# Designing a minibinder against a clostridial DUF551 protein

The target is a DUF551 domain-containing protein from Clostridia.

Target sequence: MIEIIDTKQEKAIKRLESINWIPIEERLPDPDKHILVSFFNFSLPMIGRYTVDDDDGGTFRVGDEDESFVEHDLYVNAWMPLPKPYKED

Starting binder: MSEEEMIERIRYLLTRARELGEEFREVEGGSEEAKKALDLIELNLRSALKTGIFLEQTIQIFEIWLDMLEEELEEIKARS

This is the structural model for those sequences.
Amino acid sequence: MIEIIDTKQEKAIKRLESINWIPIEERLPDPDKHILVSFFNFSLPMIGRYTVDDDDGGTFRVGDEDESFVEHDLYVNAWMPLPKPYKED
Amino acid sequence: MSEEEMIERIRYLLTRARELGEEFREVEGGSEEAKKALDLIELNLRSALKTGIFLEQTIQIFEIWLDMLEEELEEIKARS
């Protein structure tokens, strides 16, 4: 988590409390849905999906690509559903 | 947002990502993390155009990421 400390810390802290990252050790996402993923070794979350391989294993992949984050030396530690779009109906 | 509007916005963001990536590679002190982020954003945007799978929330997220990376680049340029 990147922390920016200024006079707005209290607002930022309350907003962070509403973020619900799910560690991959706790629960894996439903396959083939676009999700936001967090990494052990990269500070910027990215769009990905989880896929289930034939051997009951799984892979986090970049967006709509077959490319995995591991192929880019990125190791996912958590995920969350995509936030709703900013605009309301 | 219409599919046509999403395609146009994705193409605009793809152009931004490519241009920012070129600028990050040219400046002294450009972050390797930033360059990698831009490469991944580009990959995602090209993939969306190729597959035709357009999600408004992913477009909005990438716009925020590109805004943040552009601010970082401007800070680097101001120091040099």
């Amino acid at each position: 988590m990147i922390e920016i400390i200024d006079t707005k810390q209290e607002k930022a802290i309350k907003r962070l409390e509403s973020i619900n990252w799910i560690p991959i050790e706790e629960r894996l996402p439903d396959p083939d849905k676009h999700i936001l993923v967090s990494f052990f070794n990269f500070s910027l979350p990215m769009i990905g999906r989880y896929t289930v391989d034939d051997d009951d294993g799984g892979t986090f992949r970049v967006g709509d690509e077959d490319e995995s984050f591991v192929e880019h030396d990125l190791y996912v530690n958590a995920w969350m559903p995509l936030p709703k779009p900013y605009k309301e109906d | 947002m219409s599919e046509e509007e999403m395609i146009e916005r994705i193409r605009y963001l793809l152009t931004r990502a490519r241009e920012l990536g070129e600028e990050f590679r040219e400046v002294e002190g450009g972050s390797e993390e930033a360059k990698k982020a831009l490469d991944l954003i580009e990959l995602n945007l090209r993939s969306a155009l190729k597959t035709g799978i357009f999600l408004e929330q992913t477009i909005q997220i990438f716009e925020i990421w590109l805004d943040m990376l552009e601010e970082e680049l401007e800070e680097i340029k101001a120091r040099s």

Every structure and binding effect described here is computed rather than measured.

## The binder's contact helices

What happens when binder glutamate 33 changes to histidine and leucine 43 to phenylalanine, both in helix 2?

Result: Predicted binding is greatly reduced, and the starting design remains the reference. Glu33 rests against the target's Phe42 and hydrogen bonds to its Ser43, while Leu43 meets the target's Val62 and Glu65. The rings may fit these sites poorly, but the new design has no reliable placement to show this.

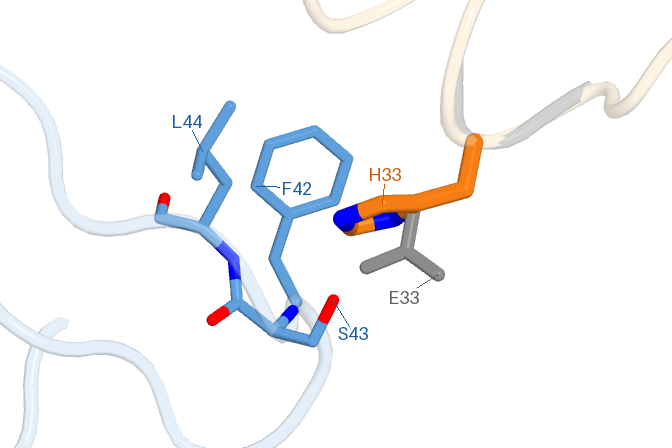
Glutamate 33 to histidine near target Phe42 and Ser43, with the old side chain gray, the new one orange and target residues blue. The close-ups each come from a single predicted structure, whose polar contacts are dashed; the description keeps to bonds found in a majority of the models.

How does the binder respond to leucine 40 to valine with serine 47 to lysine, also in helix 2?

Result: It is predicted to bind far worse, and neither change is kept. Leu40 lies against the target's Met46 and His72, and Ser47 hydrogen bonds to the target's Glu65. Valine has less reach and lysine needs more room than serine, though the new contacts are too uncertain to implicate either.

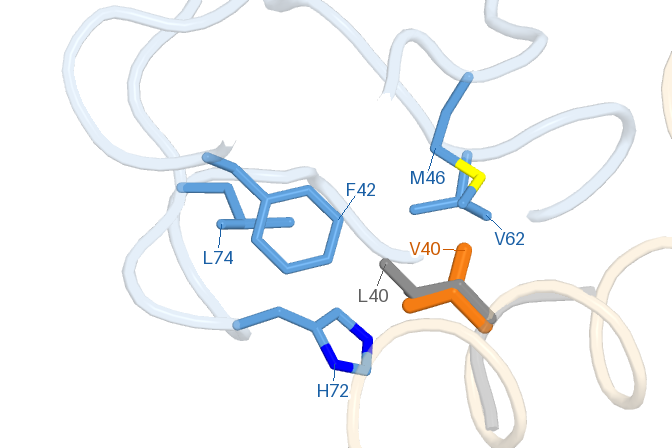
Leucine 40 to valine near target Met46, Val62 and His72.

What follows from glutamate 33 to valine in helix 2 and glutamine 57 to aspartate in helix 3?

Result: The design underperforms badly in silico and is dropped. No dependable binding arrangement emerges. Valine cannot make Glu33's side-chain hydrogen bonds, and aspartate brings a charge to where Gln57 touches the target's nonpolar Leu82 and Pro85. Either could be costly.

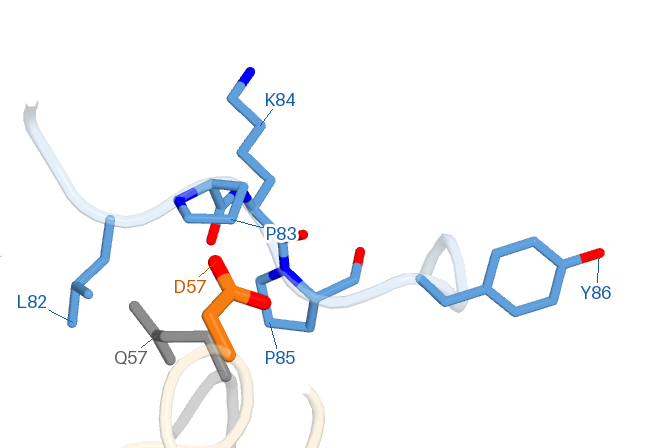
Glutamine 57 to aspartate near target Leu82 and Pro85.

How does helix 3 take isoleucine 61 to valine and tryptophan 65 to isoleucine?

Result: The modelled interface deteriorates, so the reference stands. Val61 still touches the target's Ile47, but trades its Pro83 for its Leu36. Ile65 stays against the target's Pro45 while losing both tryptophan's contact with target Leu44 and its hydrogen bond to the Pro45 backbone. That bond is a plausible loss, although helix 2 also gains and loses contacts.

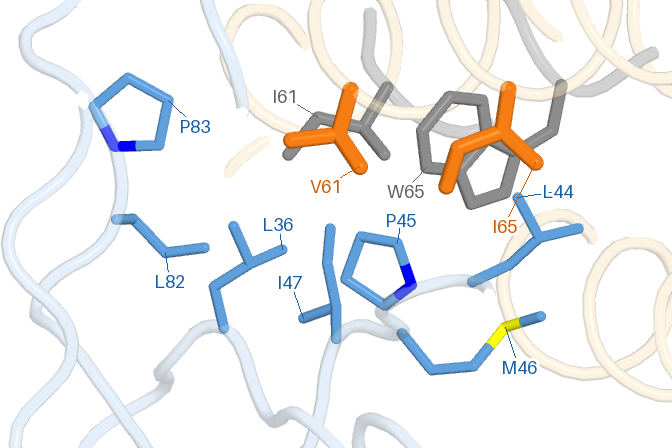
Isoleucine 61 to valine and tryptophan 65 to isoleucine near target Leu36, Leu44, Pro45 and Ile47.

What if helix 2 carries lysine 36 to isoleucine, leucine 43 to phenylalanine and alanine 48 to valine?

Result: Predicted binding falls steeply, and all three are discarded. Lys36 lies along the target's Phe42, His72 and Leu74 and hydrogen bonds to the His72 backbone, which an isoleucine side chain cannot do. The other changes add bulk near the target's Val62 and Asp64. Without a trustworthy model of the complex, their roles remain unclear.

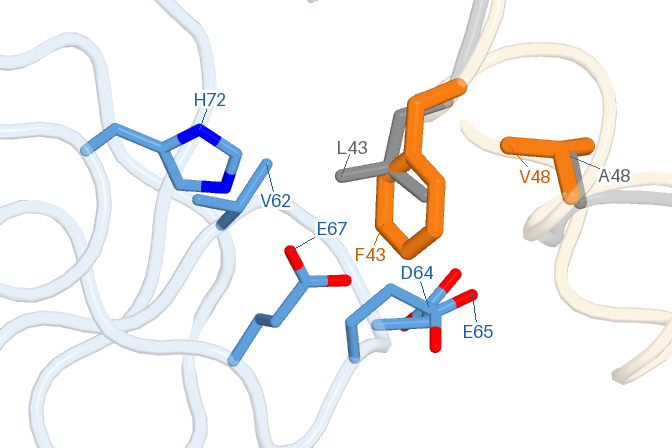
Leucine 43 to phenylalanine and alanine 48 to valine near target Val62, Asp64 and Glu65.

What is the effect of serine 47 to leucine in helix 2 with glutamate 56 to methionine in helix 3?

Result: This binder is predicted to bind much worse and is set aside. Leucine lacks the hydroxyl that Ser47 offers the target's Glu65, and methionine removes a charge beside the target's Pro85. The binder's position is uncertain, but a large greasy group may be unwelcome against the acidic loop.

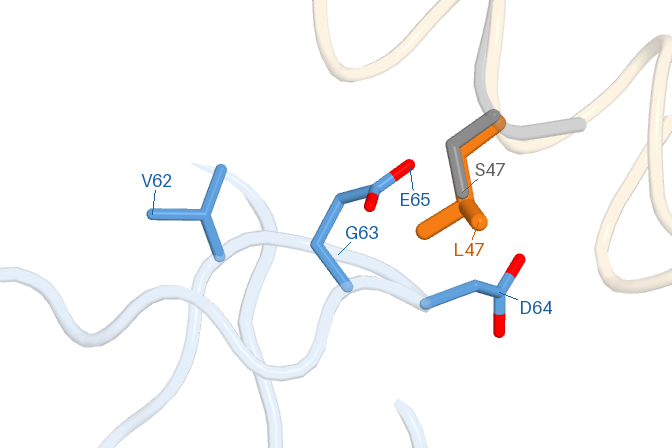
Serine 47 to leucine near target Asp64 and Glu65.

## The target's acidic loop and nearby strands

What does binder alanine 48 to methionine, in helix 2, do alone?

Result: The modelled interface deteriorates sharply, and alanine stays. Ala48 only grazes the target's Asp64, and with methionine no convincing complex forms. A long side chain might crowd that loop or disturb the binder's own packing; the contacts do not settle it.

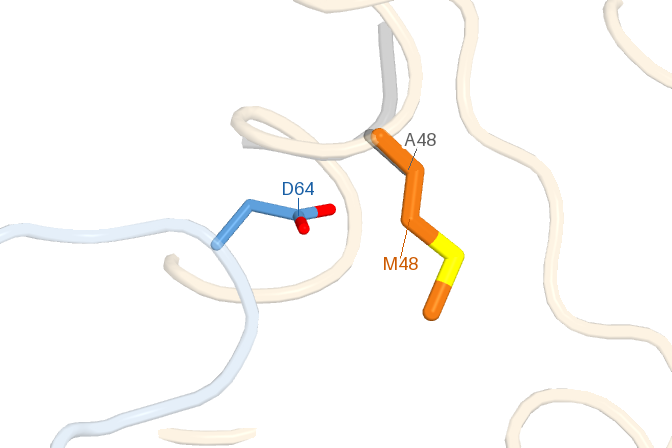
Alanine 48 to methionine near target Asp64.

What comes of aspartate 39 to lysine and leucine 43 to isoleucine in helix 2, plus isoleucine 53 to histidine in the following loop?

Result: Predicted binding is improved, and this design becomes the reference. Lys39 reaches the target's His72, where aspartate had no steady partner. Ile43 keeps the target's Val62 but leaves its Glu65, and His53 gives up isoleucine's contact with target Asp64.

Elsewhere, binder Leu40 adds the target's Phe42 and Leu74, and binder Asn44 hydrogen bonds to the backbone of target Ile47, while a few other contacts lapse. Helix 2 may be seated better, but no single change can take the credit.

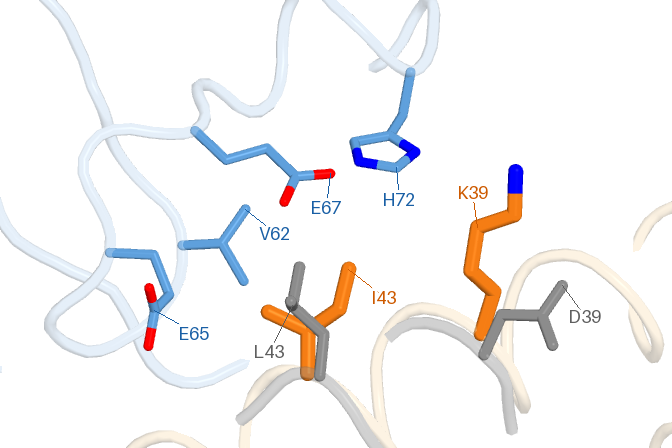
Leucine 43 to isoleucine and aspartate 39 to lysine near target Val62, Glu65 and His72.

How does phenylalanine 62 to isoleucine, in the binder's helix 3, fare?

Result: It underperforms by a wide margin in silico and is not kept. Phe62 sits against the target's strand residues Met46 and Ile47, whereas isoleucine holds no lasting target contact. Binder Leu40 also loses the target's Phe42. Being hydrophobic seems insufficient here without the ring's reach.

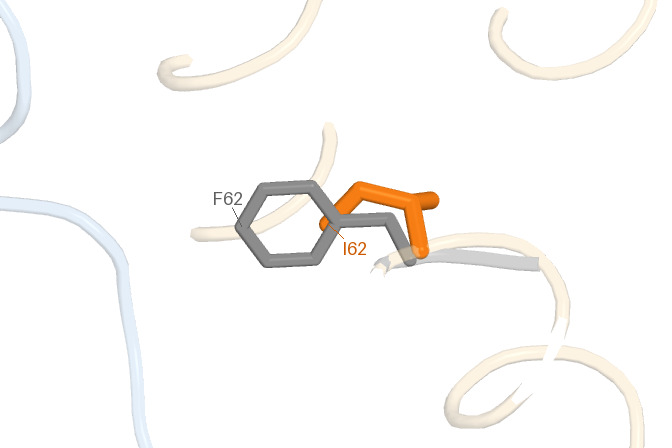
Phenylalanine 62 to isoleucine, with no target residue close enough to be drawn.

What about phenylalanine 54 to proline, in the loop between binder helices 2 and 3?

Result: The design is predicted to bind better and takes over as the reference. Pro54 retains phenylalanine's contacts with the target's His34 and Leu82 and adds its Ile47. Binder Gln57 regains target Leu82, though binder Leu40 loses target Val62. The compact ring may allow a closer approach while stiffening the loop.

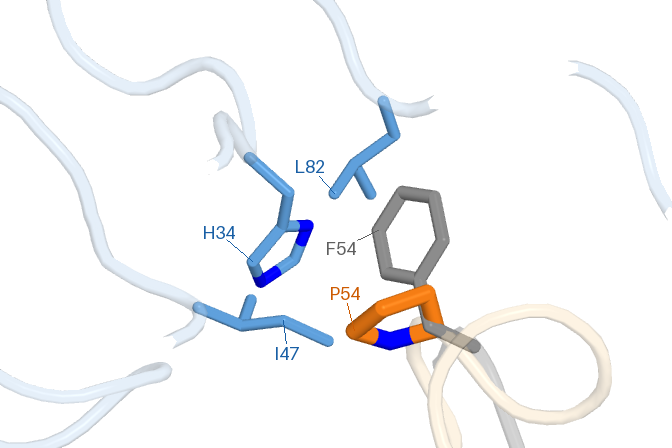
Phenylalanine 54 to proline near target His34, Ile47 and Leu82.

What happens with leucine 40 to methionine in helix 2 and tryptophan 65 to glutamine in helix 3?

Result: The modelled interface improves, and both changes enter the reference. Met40 keeps the target's Met46, His72 and Leu74, leaves its Phe42 and gains its Val62 and Phe69. A long, flexible side chain plausibly fills this mostly hydrophobic patch well. Gln65 packs less than tryptophan but preserves the contact with target Leu44 and the hydrogen bond to the backbone of target Pro45. Binder Ile43 also picks up target Glu67. Neither change is tested alone.

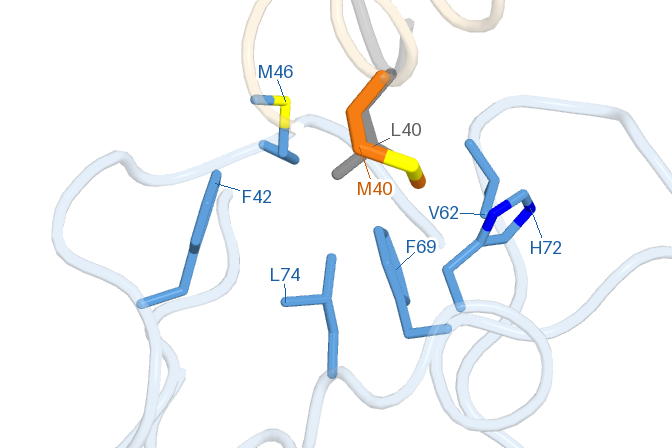
Leucine 40 to methionine near target Met46, Val62, Phe69, His72 and Leu74.

## The polar rim and its neighbors

How does the binder respond to lysine 50 to asparagine, late in helix 2?

Result: Predicted binding is essentially unchanged, and the reference keeps lysine. The salt bridge to the target's Glu65 disappears, with Asn50 only brushing that residue. Binder Ser47 now hydrogen bonds to the same glutamate, which may compensate.

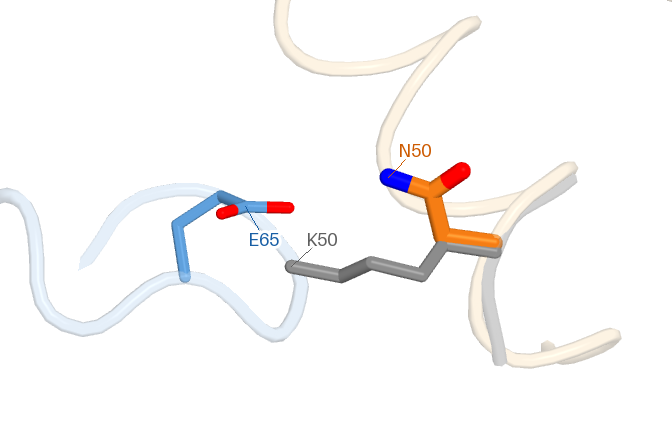
Lysine 50 to asparagine near target Glu65.

What does glutamate 33 to isoleucine do at the other end of helix 2?

Result: The binder is predicted to bind worse, so glutamate stays. Ile33 still lies against the target's Phe42 but loses the hydrogen bonds to the side chain and backbone of target Ser43. This single change suggests that those bonds matter, consistent with the earlier designs carrying histidine or valine here.

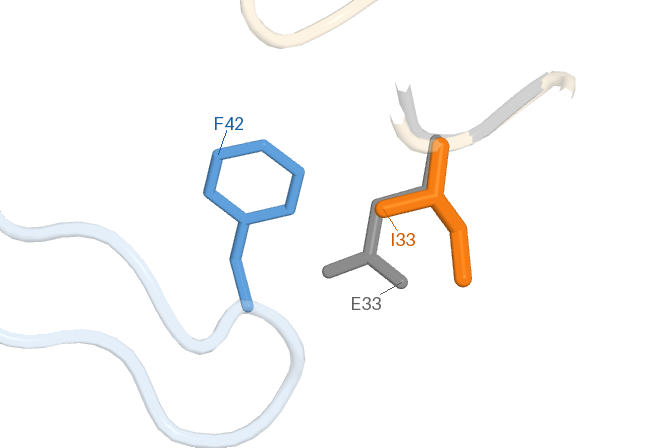
Glutamate 33 to isoleucine near target Phe42.

What is the effect of lysine 39 to glutamine in helix 2?

Result: The design performs about level in silico, leaving the reference in place. In this setting Lys39 only skims the target's His72, and glutamine does likewise. A positive charge appears unnecessary here.

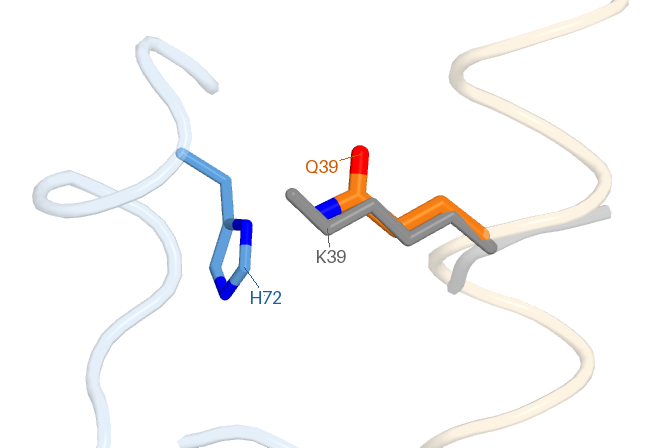
Lysine 39 to glutamine near target His72.

And glutamate 56 to aspartate, near the start of helix 3?

Result: The modelled interface holds steady, and the change is not adopted. Like glutamate, Asp56 touches the target's Pro85 and hydrogen bonds to the backbone of its Tyr86, so the shorter acid seems to reach well enough. Binder Gln60 adds a hydrogen bond to the backbone of target Lys84 without evident benefit.

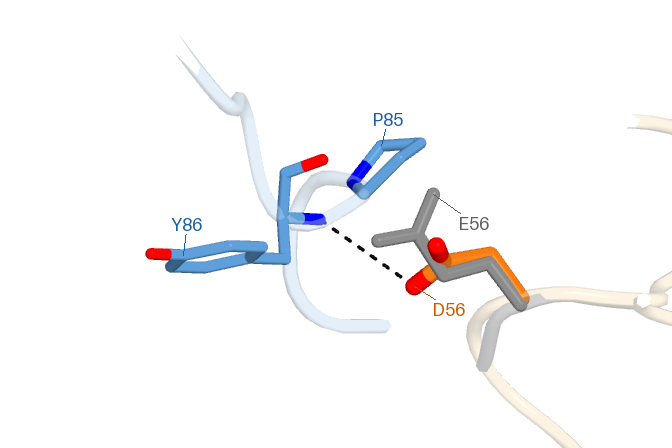
Glutamate 56 to aspartate near target Pro85 and Tyr86.

What follows from lysine 36 to phenylalanine and asparagine 44 to valine, both in helix 2?

Result: Predicted binding is strongly reduced, and both are rejected. Phe36 covers the target's Phe42, His72 and Leu74 but lacks lysine's hydrogen bond to the His72 backbone. Val44 loses asparagine's bond to the backbone of target Ile47 and hardly reaches that residue. Hydrophobic contact apparently cannot replace these bonds, though their separate worth is unknown.

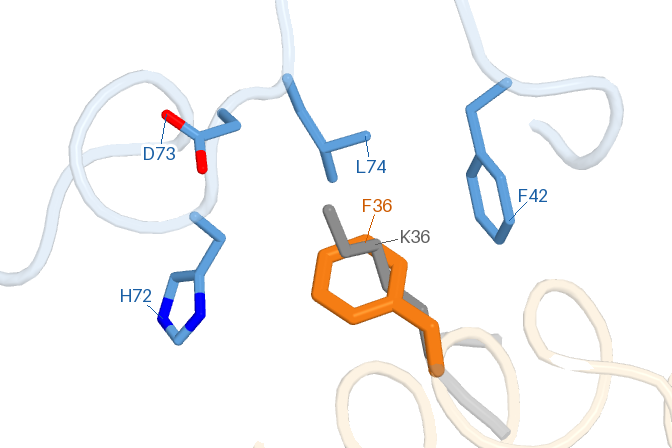
Lysine 36 to phenylalanine near target Phe42, His72 and Leu74.

What if isoleucine 43 changes to alanine in helix 2, with glutamate 56 to leucine and glutamine 57 to asparagine in helix 3?

Result: The design is predicted to bind far worse and is abandoned. Its placement is unreliable, so explanations are tentative. Alanine offers little to the target's Val62 and Glu67, leucine cannot make Glu56's bond to target Tyr86, and asparagine may fall short of Gln57's bond to the backbone of target Pro83.

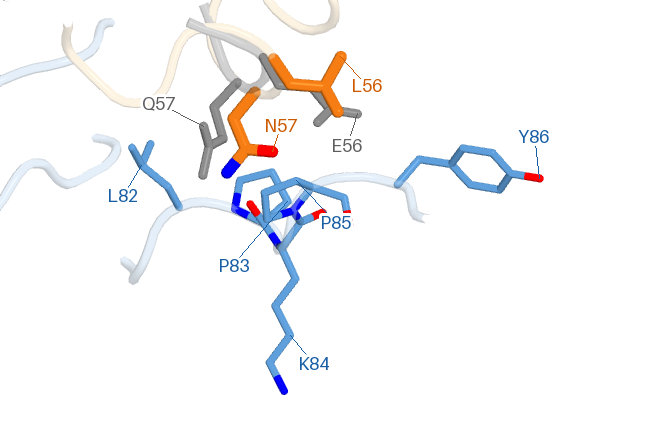
Glutamine 57 to asparagine and glutamate 56 to leucine near target Pro83, Pro85 and Tyr86.

How do isoleucine 43 to tyrosine and threonine 51 to serine in helix 2 combine with phenylalanine 62 to tryptophan in helix 3?

Result: The modelled interface deteriorates greatly, and the reference is retained. Tyr43 keeps the target's Glu67 but trades its Val62 for its His72. Ser51 preserves threonine's hydrogen bond to target Asp64 with less packing, and Trp62 keeps target Ile47 but loses target Met46. Binder Pro54 loses its partners too, suggesting that the larger rings may unseat the loop.

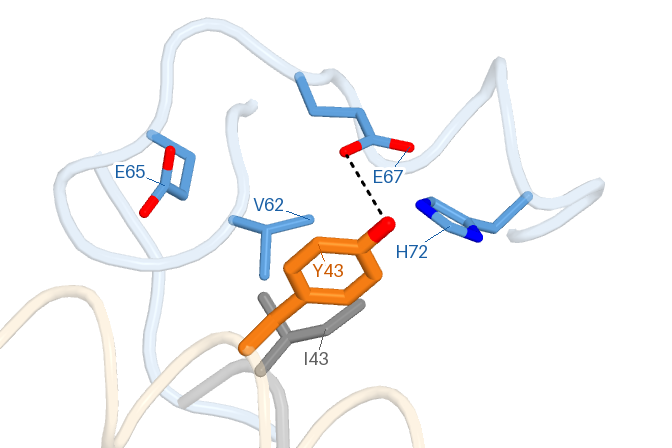
Isoleucine 43 to tyrosine near target Val62, Glu67 and His72.

## The interface as a whole

The best design overall carries Lys39, Met40, Ile43, His53, Pro54 and Gln65. It is predicted to bind far better than the starting binder, with a confidently modelled interface.

Final binder: MSEEEMIERIRYLLTRARELGEEFREVEGGSEEAKKALKMIEINLRSALKTGHPLEQTIQIFEIQLDMLEEELEEIKARS

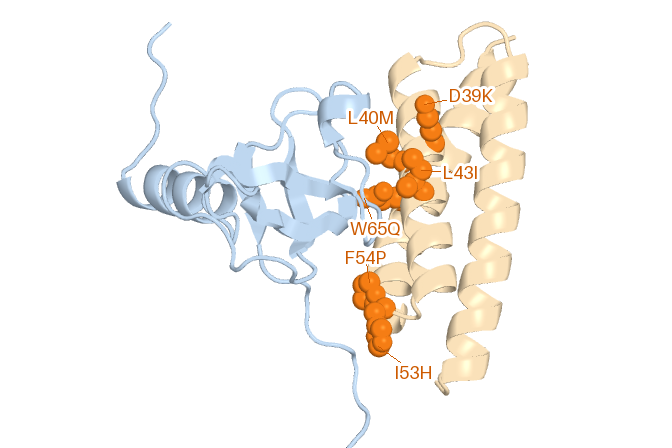
The final complex, with the target pale blue, the binder pale orange and side chains that differ from the start shown as orange spheres.

The predictions favor a closely fitted hydrophobic center. Binder Met40 spans the target's Met46, Val62, Phe69, His72 and Leu74, with a medium aliphatic residue at binder position 43 beside it. Binder Pro54, Ile61 and Phe62 gather around the target's Ile47, and single changes support both the proline and the phenylalanine.

Around this center, the predictions favor polar side chains that bond to the target's backbone: binder Glu33 to Ser43, Lys36 to His72, Asn44 to Ile47, Glu56 to Tyr86, Gln57 to Pro83 and Gln65 to Pro45. The evidence is clearest for Glu33. Small binder residues, Ser47, Ala48 and Thr51, appear to suit the target's acidic loop, while binder positions 39 and 50 tolerate a neutral amide and position 56 a shorter acid.

The computed outcomes argue against replacing those backbone partners with hydrophobic residues, adding bulk at binder positions 47 and 48, placing an aromatic ring at 43, or shrinking Phe62. Apart from positions 33, 48 and 62, these cautions rest on changes made in combination.